An exposed sheet with a short turn at its end poses a mixed chemical problem. Its backbone groups and asparagines need precisely placed hydrogen-bond partners, its valines offer only small hydrophobic patches, and its charged side chains are already well solvated by water. The target here, a DUF1508 domain-containing protein from Bacillales (possibly a single domain of it), presented such a site to an antibody Fv. Every structure and binding outcome below came from computation, not from experiment.

Target sequence: MEGNIQVNGKHYQCECTYDGDSQYNVQVRNGKNVVANYKISAGSEGEVLESAQAHFAADVELGNVKG

Starting Fv: VH: EVQLVESGGGLVQPGGSLRLSCAASGFTLSNNTINWVRQAPGKGLEWVGEILILLGIVTTHYAESVKGRFTISRDDSKNSLYLQMNSLKTEDTAVYYCARVPLKLFGIYLGDPDDAPWGQGTTVTVSS VL: DIVMTQTPLSLSVTPGQPASISCKSSQSLVDSDGDTLLNWVLQKPGQSPQRLIYEVSNRDSGVPDRFSGSGSGTDFTLKISRVEAEDVGVYYCMQEFWGLTFGQGTKLEIK

Co-folded model of the target and the binder:
Amino acid sequence: MEGNIQVNGKHYQCECTYDGDSQYNVQVRNGKNVVANYKISAGSEGEVLESAQAHFAADVELGNVKG
Amino acid sequence: EVQLVESGGGLVQPGGSLRLSCAASGFTLSNNTINWVRQAPGKGLEWVGEILILLGIVTTHYAESVKGRFTISRDDSKNSLYLQMNSLKTEDTAVYYCARVPLKLFGIYLGDPDDAPWGQGTTVTVSS
Amino acid sequence: DIVMTQTPLSLSVTPGQPASISCKSSQSLVDSDGDTLLNWVLQKPGQSPQRLIYEVSNRDSGVPDRFSGSGSGTDFTLKISRVEAEDVGVYYCMQEFWGLTFGQGTKLEIK
């Protein structure tokens, strides 16, 4: 499953892979660069993307990843 | 020297199945992006799909024309990828190539971006 | 999907003369590190495709310096300063930002 998130006006691609037991692996990509990787518990793909956006936005604000 | 070699092409009837192989040498498939690209007779290059392998996690993406019919998988013990092609149509007739594309993790290349081999191709003919 | 538009689709060139091929992408190919993920691929008659230039302007090993690539963001150009008989084939621009997509190809022929 793939989706798009936006932080600070920039778009990022999210690659979400169901890992069983309501867990998702989410790789946040900017082109060929995987800029973040999360494991997220969620009941649906929509919930996964919202959680990934929140995590990534926080990481960008804290300087944990390049935005 | 990095190389990719395709095999498994042949003649198959519409509705049939075929499995192509892409064997890698000189690098490991882990932490890489490998793509399948095809070329119909007399036509240009068309992307088929990709497999991204990062930290043991495998993700795949497919062109709309092959979604639900084609599956990319790997066998790390043979350092090889497979393209499983099901429900084949005459428009799937092509030479099939695999090609490496560099991947970054957190801004750092996971292999030399100067090494982007294409295989020599394997021919698939779908005809009754 | 990132659409690649290539012009011209065919070139007929006298040996020793220059050639220029234009490529436009439907969106920026610049990643977060400032790398521009645009390549040029050559398919000579009867051969498999081979990468010629990567990241806009970097020539692969063994590619003559008469080949040069340039461009930014969405607009790219491949130039051959002096076309030789061995340069015949089909030239594709290819993005590798998201998946791979190709221009329609430019067939280069010798007059």

Residues are numbered sequentially along each chain, not by an antibody scheme. At the start, CDR-H3 ran alongside target residues Lys32 to Ala36, CDR-H2 lay over the face of the sheet, and the light chain met the turn at target Gly31 and Lys32. Each mutant was built from, and compared with, the best design so far, called the parent.

## Mutant 1: light-chain Glu96Ser

Light-chain Glu96, in CDR-L3, lay against target Lys32 and hydrogen-bonded to it through its own backbone. With the swap to serine, predicted affinity fell, and the parent was kept. The mutant could not be placed reliably on the target. A short, neutral side chain plausibly made a poorer partner for the long, positive lysine.

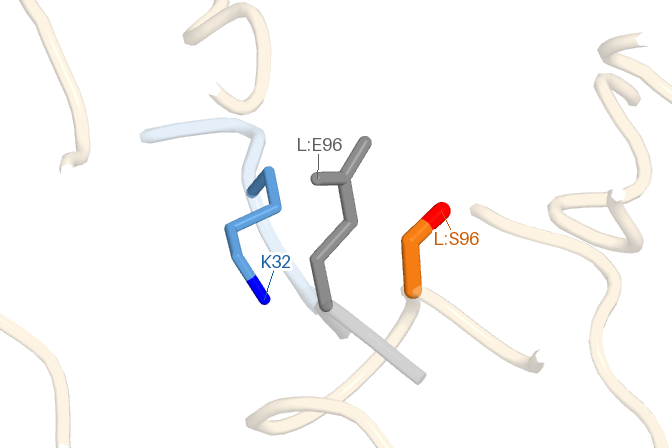
Light-chain Glu96Ser beside target Lys32, with the old side chain gray, the new one orange and the target blue, as in all close-ups. In every panel, a dashed line is a polar contact in that particular model; only those that persist from model to model count as bonds in the text.

## Mutant 2: heavy-chain Glu50Arg and Leu105Asp

These swaps replaced heavy-chain Glu50 in CDR-H2, which formed a salt bridge with target Arg29, and heavy-chain Leu105 in CDR-H3, which rested on target Val34. The mutant scored below the parent and was dropped. Its binding geometry was uncertain. Either swap could have been responsible, since one would set an arginine against an arginine and the other a charge against a hydrophobic patch.

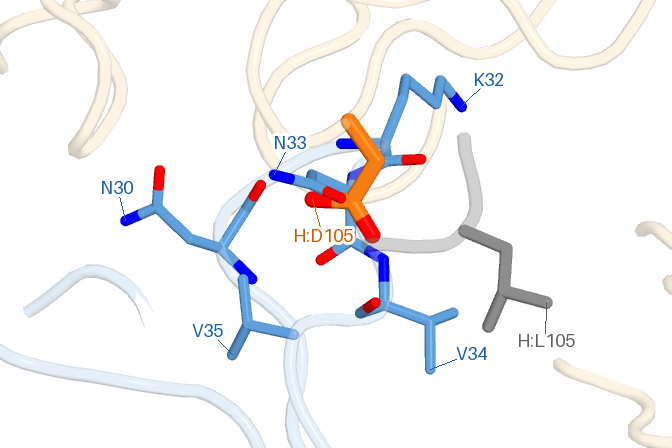
Heavy-chain Leu105Asp, laid onto the parent's pose, with target Asn30, Lys32, Asn33, Val34 and Val35.

## Mutant 3: heavy-chain Ile57Gln and light-chain Phe97Thr

Heavy-chain Ile57 in CDR-H2 touched target Asn25, while light-chain Phe97 in CDR-L3 covered target Asn30 and Gly31. With glutamine and threonine in their places, the Fv was expected to be a weaker binder, and neither swap was kept. No trustworthy complex emerged. Hydrophobic packing may have been lost at either position.

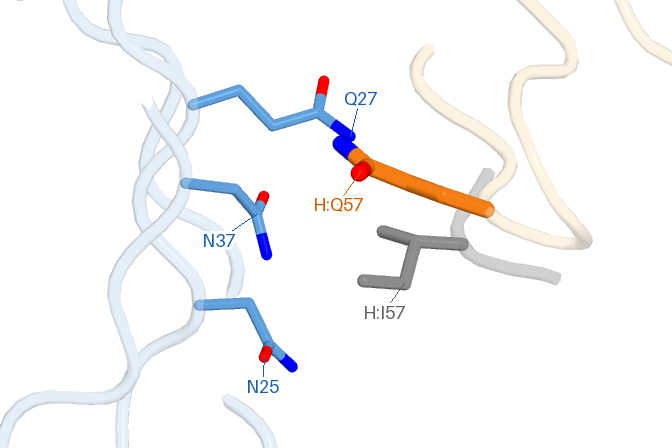
Heavy-chain Ile57Gln, overlaid on the parent's pose, with target Asn25, Gln27 and Asn37.

## Mutant 4: heavy-chain Lys104Tyr

Heavy-chain Lys104 in CDR-H3 paired its backbone with that of target Lys32 and Val34 and leaned on target Asn33. The tyrosine mutant was less likely to bind, by the model, so lysine stayed. Without a dependable pose, the cause was unclear. Tyrosine has the same backbone groups, but its ring may have disturbed their alignment.

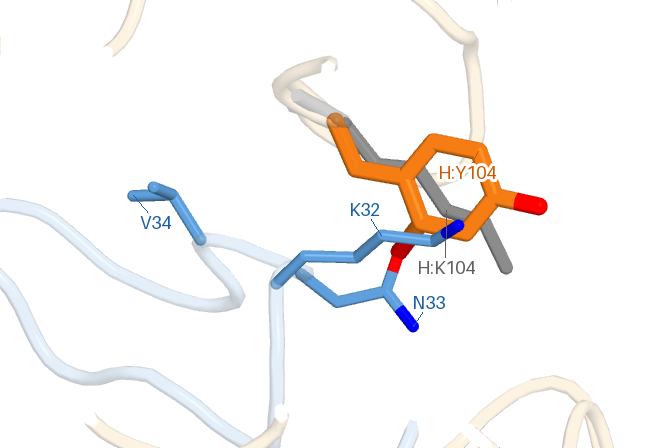
Heavy-chain Lys104Tyr with target Lys32, Asn33 and Val34.

## Mutant 5: light-chain Asp31Glu

This swap lengthened light-chain Asp31 in CDR-L1, which only grazed target Asn30. Predicted affinity rose sharply, and the mutant became the parent.

The glutamate lay against target Gly31 and hydrogen-bonded to the backbone of target Lys32 and Asn33. Heavy-chain Leu54 also gained contact with target Gln27, while light-chain Ser32 gave up some of its hold on the turn. Since the charge was unchanged, the likely gain was reach: an extra methylene let the carboxylate meet the backbone amides of the turn.

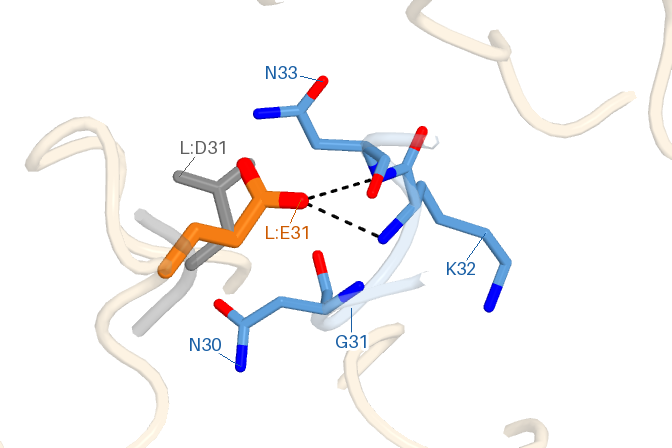
Light-chain Asp31Glu with target Asn30, Gly31, Lys32 and Asn33.

## Mutant 6: light-chain Leu37Asp

Light-chain Leu37 in CDR-L1 sat against target Gly31 and Lys32. With aspartate there, predicted affinity was lower, and the swap was discarded. The aspartate formed a salt bridge with target Lys32, as did light-chain Glu55, but it did not cover target Gly31, and heavy-chain Glu50 lost its own bridge to the lysine. The new charge pairs apparently did not repay the lost packing and the cost of stripping water from a carboxylate.

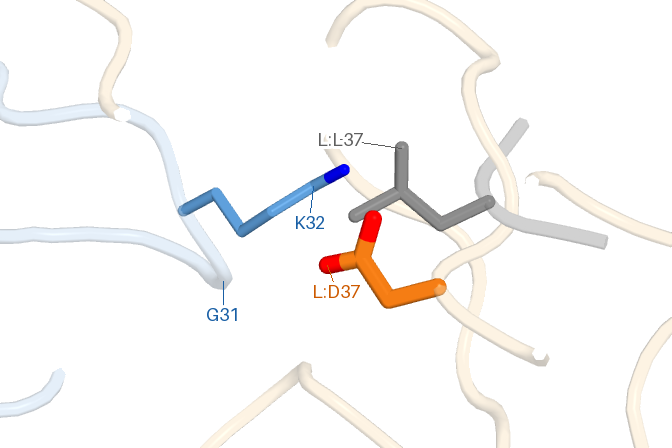
Light-chain Leu37Asp with target Gly31 and Lys32.

## Mutant 7: light-chain Ser32Trp

Tryptophan replaced light-chain Ser32 in CDR-L1, whose backbone hydrogen-bonded to target Asn30. The mutant scored far below the parent, which was retained. The tryptophan kept that bond, spread over target Tyr12, Asn30, Asn33, Val35 and Lys66, and bonded to the backbone of that lysine. Elsewhere, heavy-chain Leu54 let go of target Gln27, and heavy-chain Glu50 lost its bridge to target Lys32. The ring may have shifted the Fv, but the contacts did not explain so large a drop.

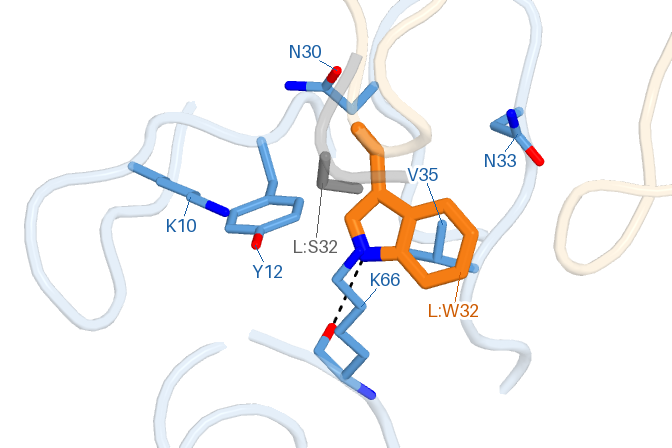
Light-chain Ser32Trp with target Lys10, Tyr12, Asn30, Asn33, Val35 and Lys66.

## Mutant 8: heavy-chain Phe106Gln and light-chain Ser32Trp

Here light-chain Ser32, bonded to target Asn30, again became tryptophan, and heavy-chain Phe106 in CDR-H3 became glutamine. The phenylalanine had paired backbones with target Val34 and touched target Val35 and Ala36. This mutant was expected to be a stronger binder, and both swaps were carried forward.

The glutamine kept the backbone pairing, lay against target Val35 and Lys66, and hydrogen-bonded to their backbones. The tryptophan covered much the same patch as before, plus target Gly67, and heavy-chain Leu52 and Ile57 gained contacts with target Gln27. Mutants 7 and 8 differed only at heavy-chain position 106, so glutamine was the better choice alongside the tryptophan, perhaps because a slim amide suited the exposed backbone nearby. Whether the tryptophan itself helped was not isolated.

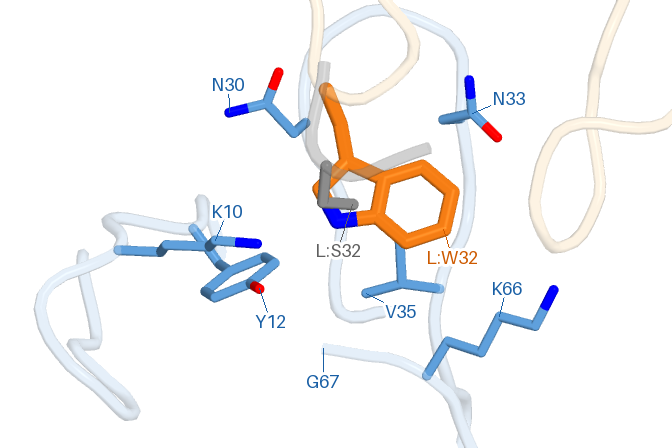
Light-chain Ser32Trp in the double mutant, with target Lys10, Tyr12, Asn30, Asn33, Val35, Lys66 and Gly67.

## Mutant 9: heavy-chain Leu52Ile

Heavy-chain Leu52 in CDR-H2 spanned target Gln27, Arg29 and Val34. Predicted affinity fell when isoleucine took its place, so leucine remained. The isoleucine no longer reached target Val34, and heavy-chain Ile57 lost its backbone bond to target Gln27. Moving the branch closer to the backbone probably spoiled the fit across the strands, despite the similar hydrophobicity.

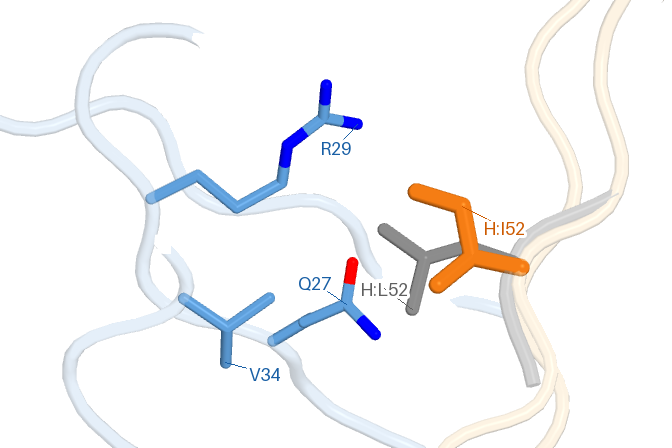
Heavy-chain Leu52Ile with target Gln27, Arg29 and Val34.

## Mutant 10: heavy-chain Leu105Arg and light-chain Phe97Arg

Arginines replaced heavy-chain Leu105, on target Val34, and light-chain Phe97, on target Asn30 and Gly31. By the model, this mutant was far less likely to bind, and it was set aside. The Fv adopted a different pose. Heavy-chain Arg105 met target Tyr38 and His55 and formed a salt bridge with target Asp59, while light-chain Arg97 came near the like charge of target Lys39. Putting charges at hydrophobic contacts probably disfavored the original arrangement, though neither swap could be blamed alone.

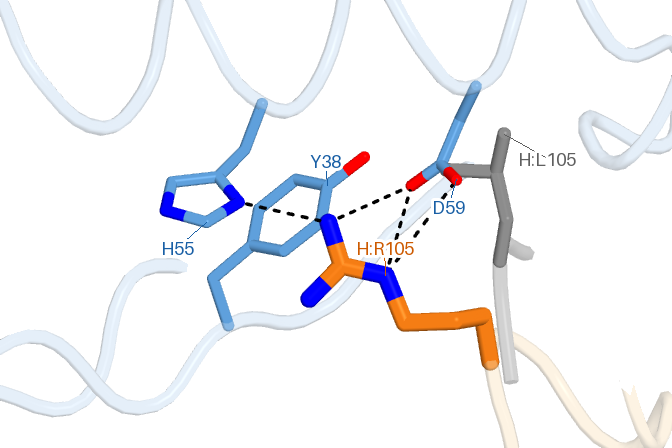
Heavy-chain Leu105Arg, with the parent laid onto the new pose, near target Tyr38, His55 and Asp59.

## Mutant 11: light-chain Leu37Ile

Light-chain Leu37, still against target Gly31 and Lys32, was swapped for its isomer. Predicted affinity was much lower, and the parent stood. The isoleucine made no consistent contact with the target, and CDR-H2 loosened around target Gln27 and Asn37. Aspartate had also lost target Gly31, which suggested that this position needed leucine's particular shape to cover the turn.

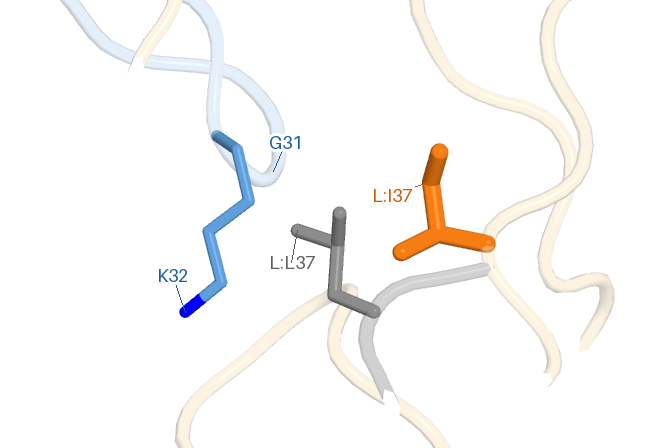
Light-chain Leu37Ile with target Gly31 and Lys32.

## Mutant 12: heavy-chain Gln106Gly

This swap removed the side chain of heavy-chain Gln106, which touched target Val35 and Lys66 and bonded to their backbones. The result was expected to be a much weaker binder and was not kept. Only the backbone pairing with target Val34 survived at this position, and heavy-chain Leu52 and Ile57 lost contacts on the sheet. The side chain therefore seemed to contribute something that backbone pairing could not.

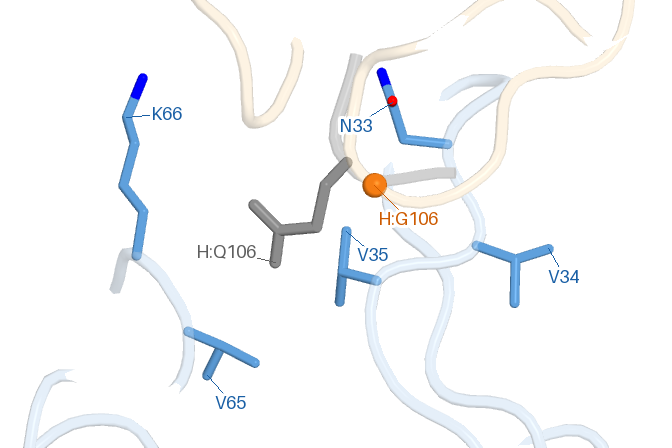
Heavy-chain Gln106Gly with target Asn33, Val34, Val35, Val65 and Lys66.

## Mutant 13: heavy-chain Gln106Tyr

Heavy-chain Gln106, with its hold on target Val35 and Lys66, was next swapped for tyrosine. Predicted affinity fell steeply, leaving the parent in place. The tyrosine paired with target Val34 and touched target Val35, but it lacked the glutamine's side-chain hydrogen bonds, and the same CDR-H2 contacts went missing. A hydroxyl on a rigid ring apparently could not stand in for a flexible amide.

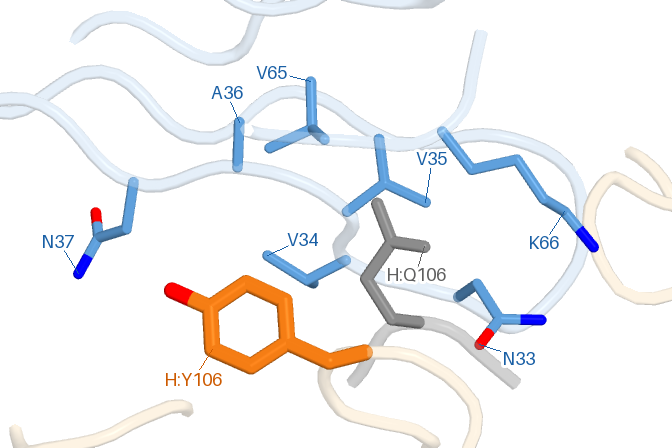
Heavy-chain Gln106Tyr with target Asn33 to Asn37, Val65 and Lys66.

## Mutant 14: light-chain Glu31Trp

Light-chain Glu31 hydrogen-bonded to the backbone of target Lys32 and Asn33 and to that asparagine's side chain. The tryptophan mutant scored far below the parent, so glutamate stayed. The model settled on no credible complex. An indole cannot accept hydrogen bonds as a carboxylate does, and together with the shorter aspartate, this suggested that the turn needed both an acceptor and enough reach.

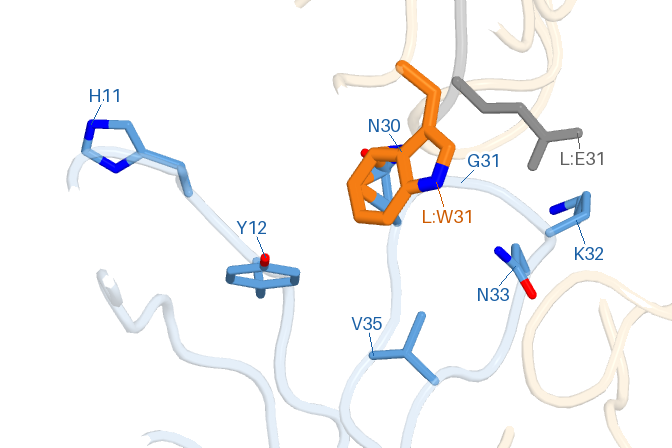
Light-chain Glu31Trp with target His11, Tyr12, Asn30 to Asn33 and Val35.

## Mutant 15: heavy-chain Gln106Met

Methionine, similar in length and flexibility, replaced heavy-chain Gln106 beside target Val35 and Lys66. Predicted affinity was lower, and glutamine was again retained. The methionine kept the pairing with target Val34 and the contact with target Val35, but not the polar bonds, and CDR-H2 loosened as before. The drop was smaller than with glycine or tyrosine, hinting that both a slender shape and the amide mattered.

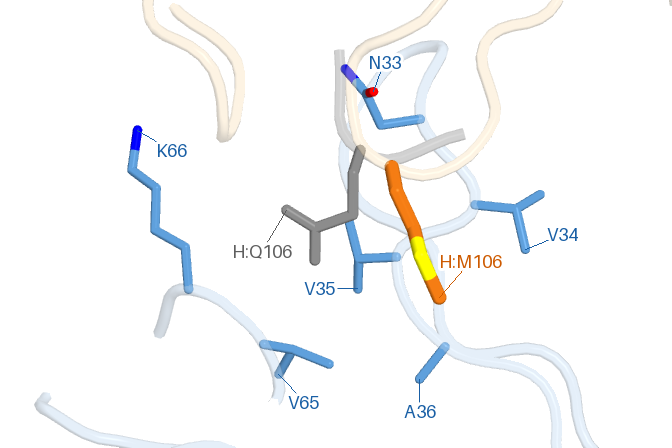
Heavy-chain Gln106Met with target Asn33 to Ala36, Val65 and Lys66.

## Mutant 16: heavy-chain Leu105Tyr

Heavy-chain Leu105, resting on target Val34, became tyrosine. The mutant was more likely to bind, by the model, and became the parent.

The tyrosine rested on the same valine. Next to it, heavy-chain Gln106 gained a backbone bond to target Asn33 and lost its bond to target Lys66, so that particular bond was evidently dispensable. Contacts in CDR-L1 also shifted. A broad, uncharged ring may have covered the valine better. The aspartate and arginine results fitted that reading, although each had come with a second swap.

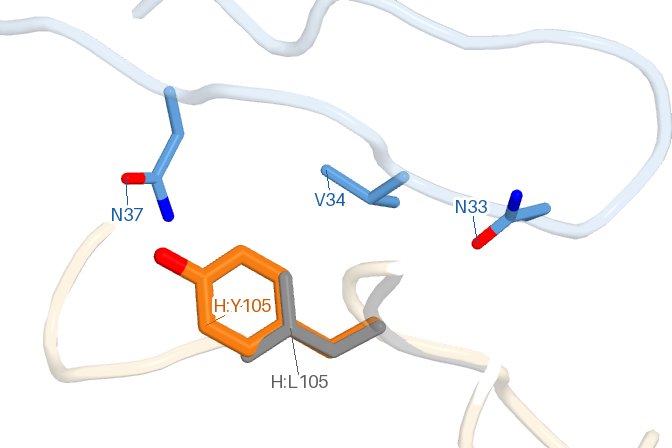
Heavy-chain Leu105Tyr with target Asn33, Val34 and Asn37.

## Mutant 17: heavy-chain Leu55Arg

Heavy-chain Leu55 in CDR-H2 made only glancing contact with target Asn37. With arginine there, the mutant scored above the parent, and the swap was kept. The arginine was just as peripheral, and the only new contact was between heavy-chain Thr59 and target Val26. The contacts did not explain the gain, though a charged residue may suit a position at the rim better than leucine.

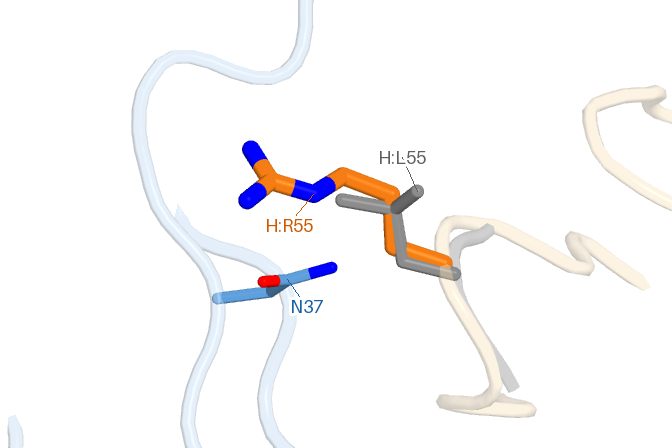
Heavy-chain Leu55Arg with target Asn37.

## The resulting design

Mutant 17 was the best design overall, with a predicted affinity far higher than that of the starting Fv. It carried heavy-chain Leu55Arg, Leu105Tyr and Phe106Gln, and light-chain Asp31Glu and Ser32Trp.

Final Fv: VH: EVQLVESGGGLVQPGGSLRLSCAASGFTLSNNTINWVRQAPGKGLEWVGEILILRGIVTTHYAESVKGRFTISRDDSKNSLYLQMNSLKTEDTAVYYCARVPLKYQGIYLGDPDDAPWGQGTTVTVSS VL: DIVMTQTPLSLSVTPGQPASISCKSSQSLVEWDGDTLLNWVLQKPGQSPQRLIYEVSNRDSGVPDRFSGSGSGTDFTLKISRVEAEDVGVYYCMQEFWGLTFGQGTKLEIK

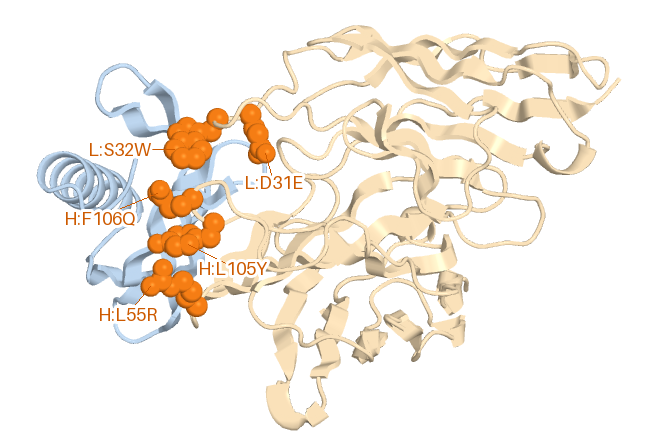
The final complex, with the target pale blue, the Fv pale orange and the side chains that differ from the start as orange spheres.

## What the predictions favored

The modelled interface centered on the target's turn and the strand leaving it, Asn30 to Val35. Heavy-chain residues 104 to 107 held this stretch through backbone hydrogen bonds. Among them, the predictions favored lysine over tyrosine at 104, tyrosine at 105 over target Val34, and glutamine at 106 beside target Val35, at least when light-chain Trp32 was present. On the light chain, they favored Glu31 to reach the turn's backbone, Leu37 to cover target Gly31, and Glu96 to pair with target Lys32.

On the sheet, the preferred design had heavy-chain Leu52 spanning target Gln27, Arg29 and Val34, with heavy-chain Arg55 at the rim. It also retained heavy-chain Glu50 opposite target Arg29 and the hydrophobic heavy-chain Ile57 and light-chain Phe97, though these were tested only in double swaps.

The predictions argued against charges at hydrophobic contacts, isoleucine in place of closely fitted leucines, tryptophan at light-chain position 31, and light-chain Trp32 combined with an aromatic residue at heavy-chain position 106. Extra contacts or salt bridges did not by themselves raise predicted affinity. The favored side chains fitted the turn and its strand while leaving CDR-H2 seated on the sheet.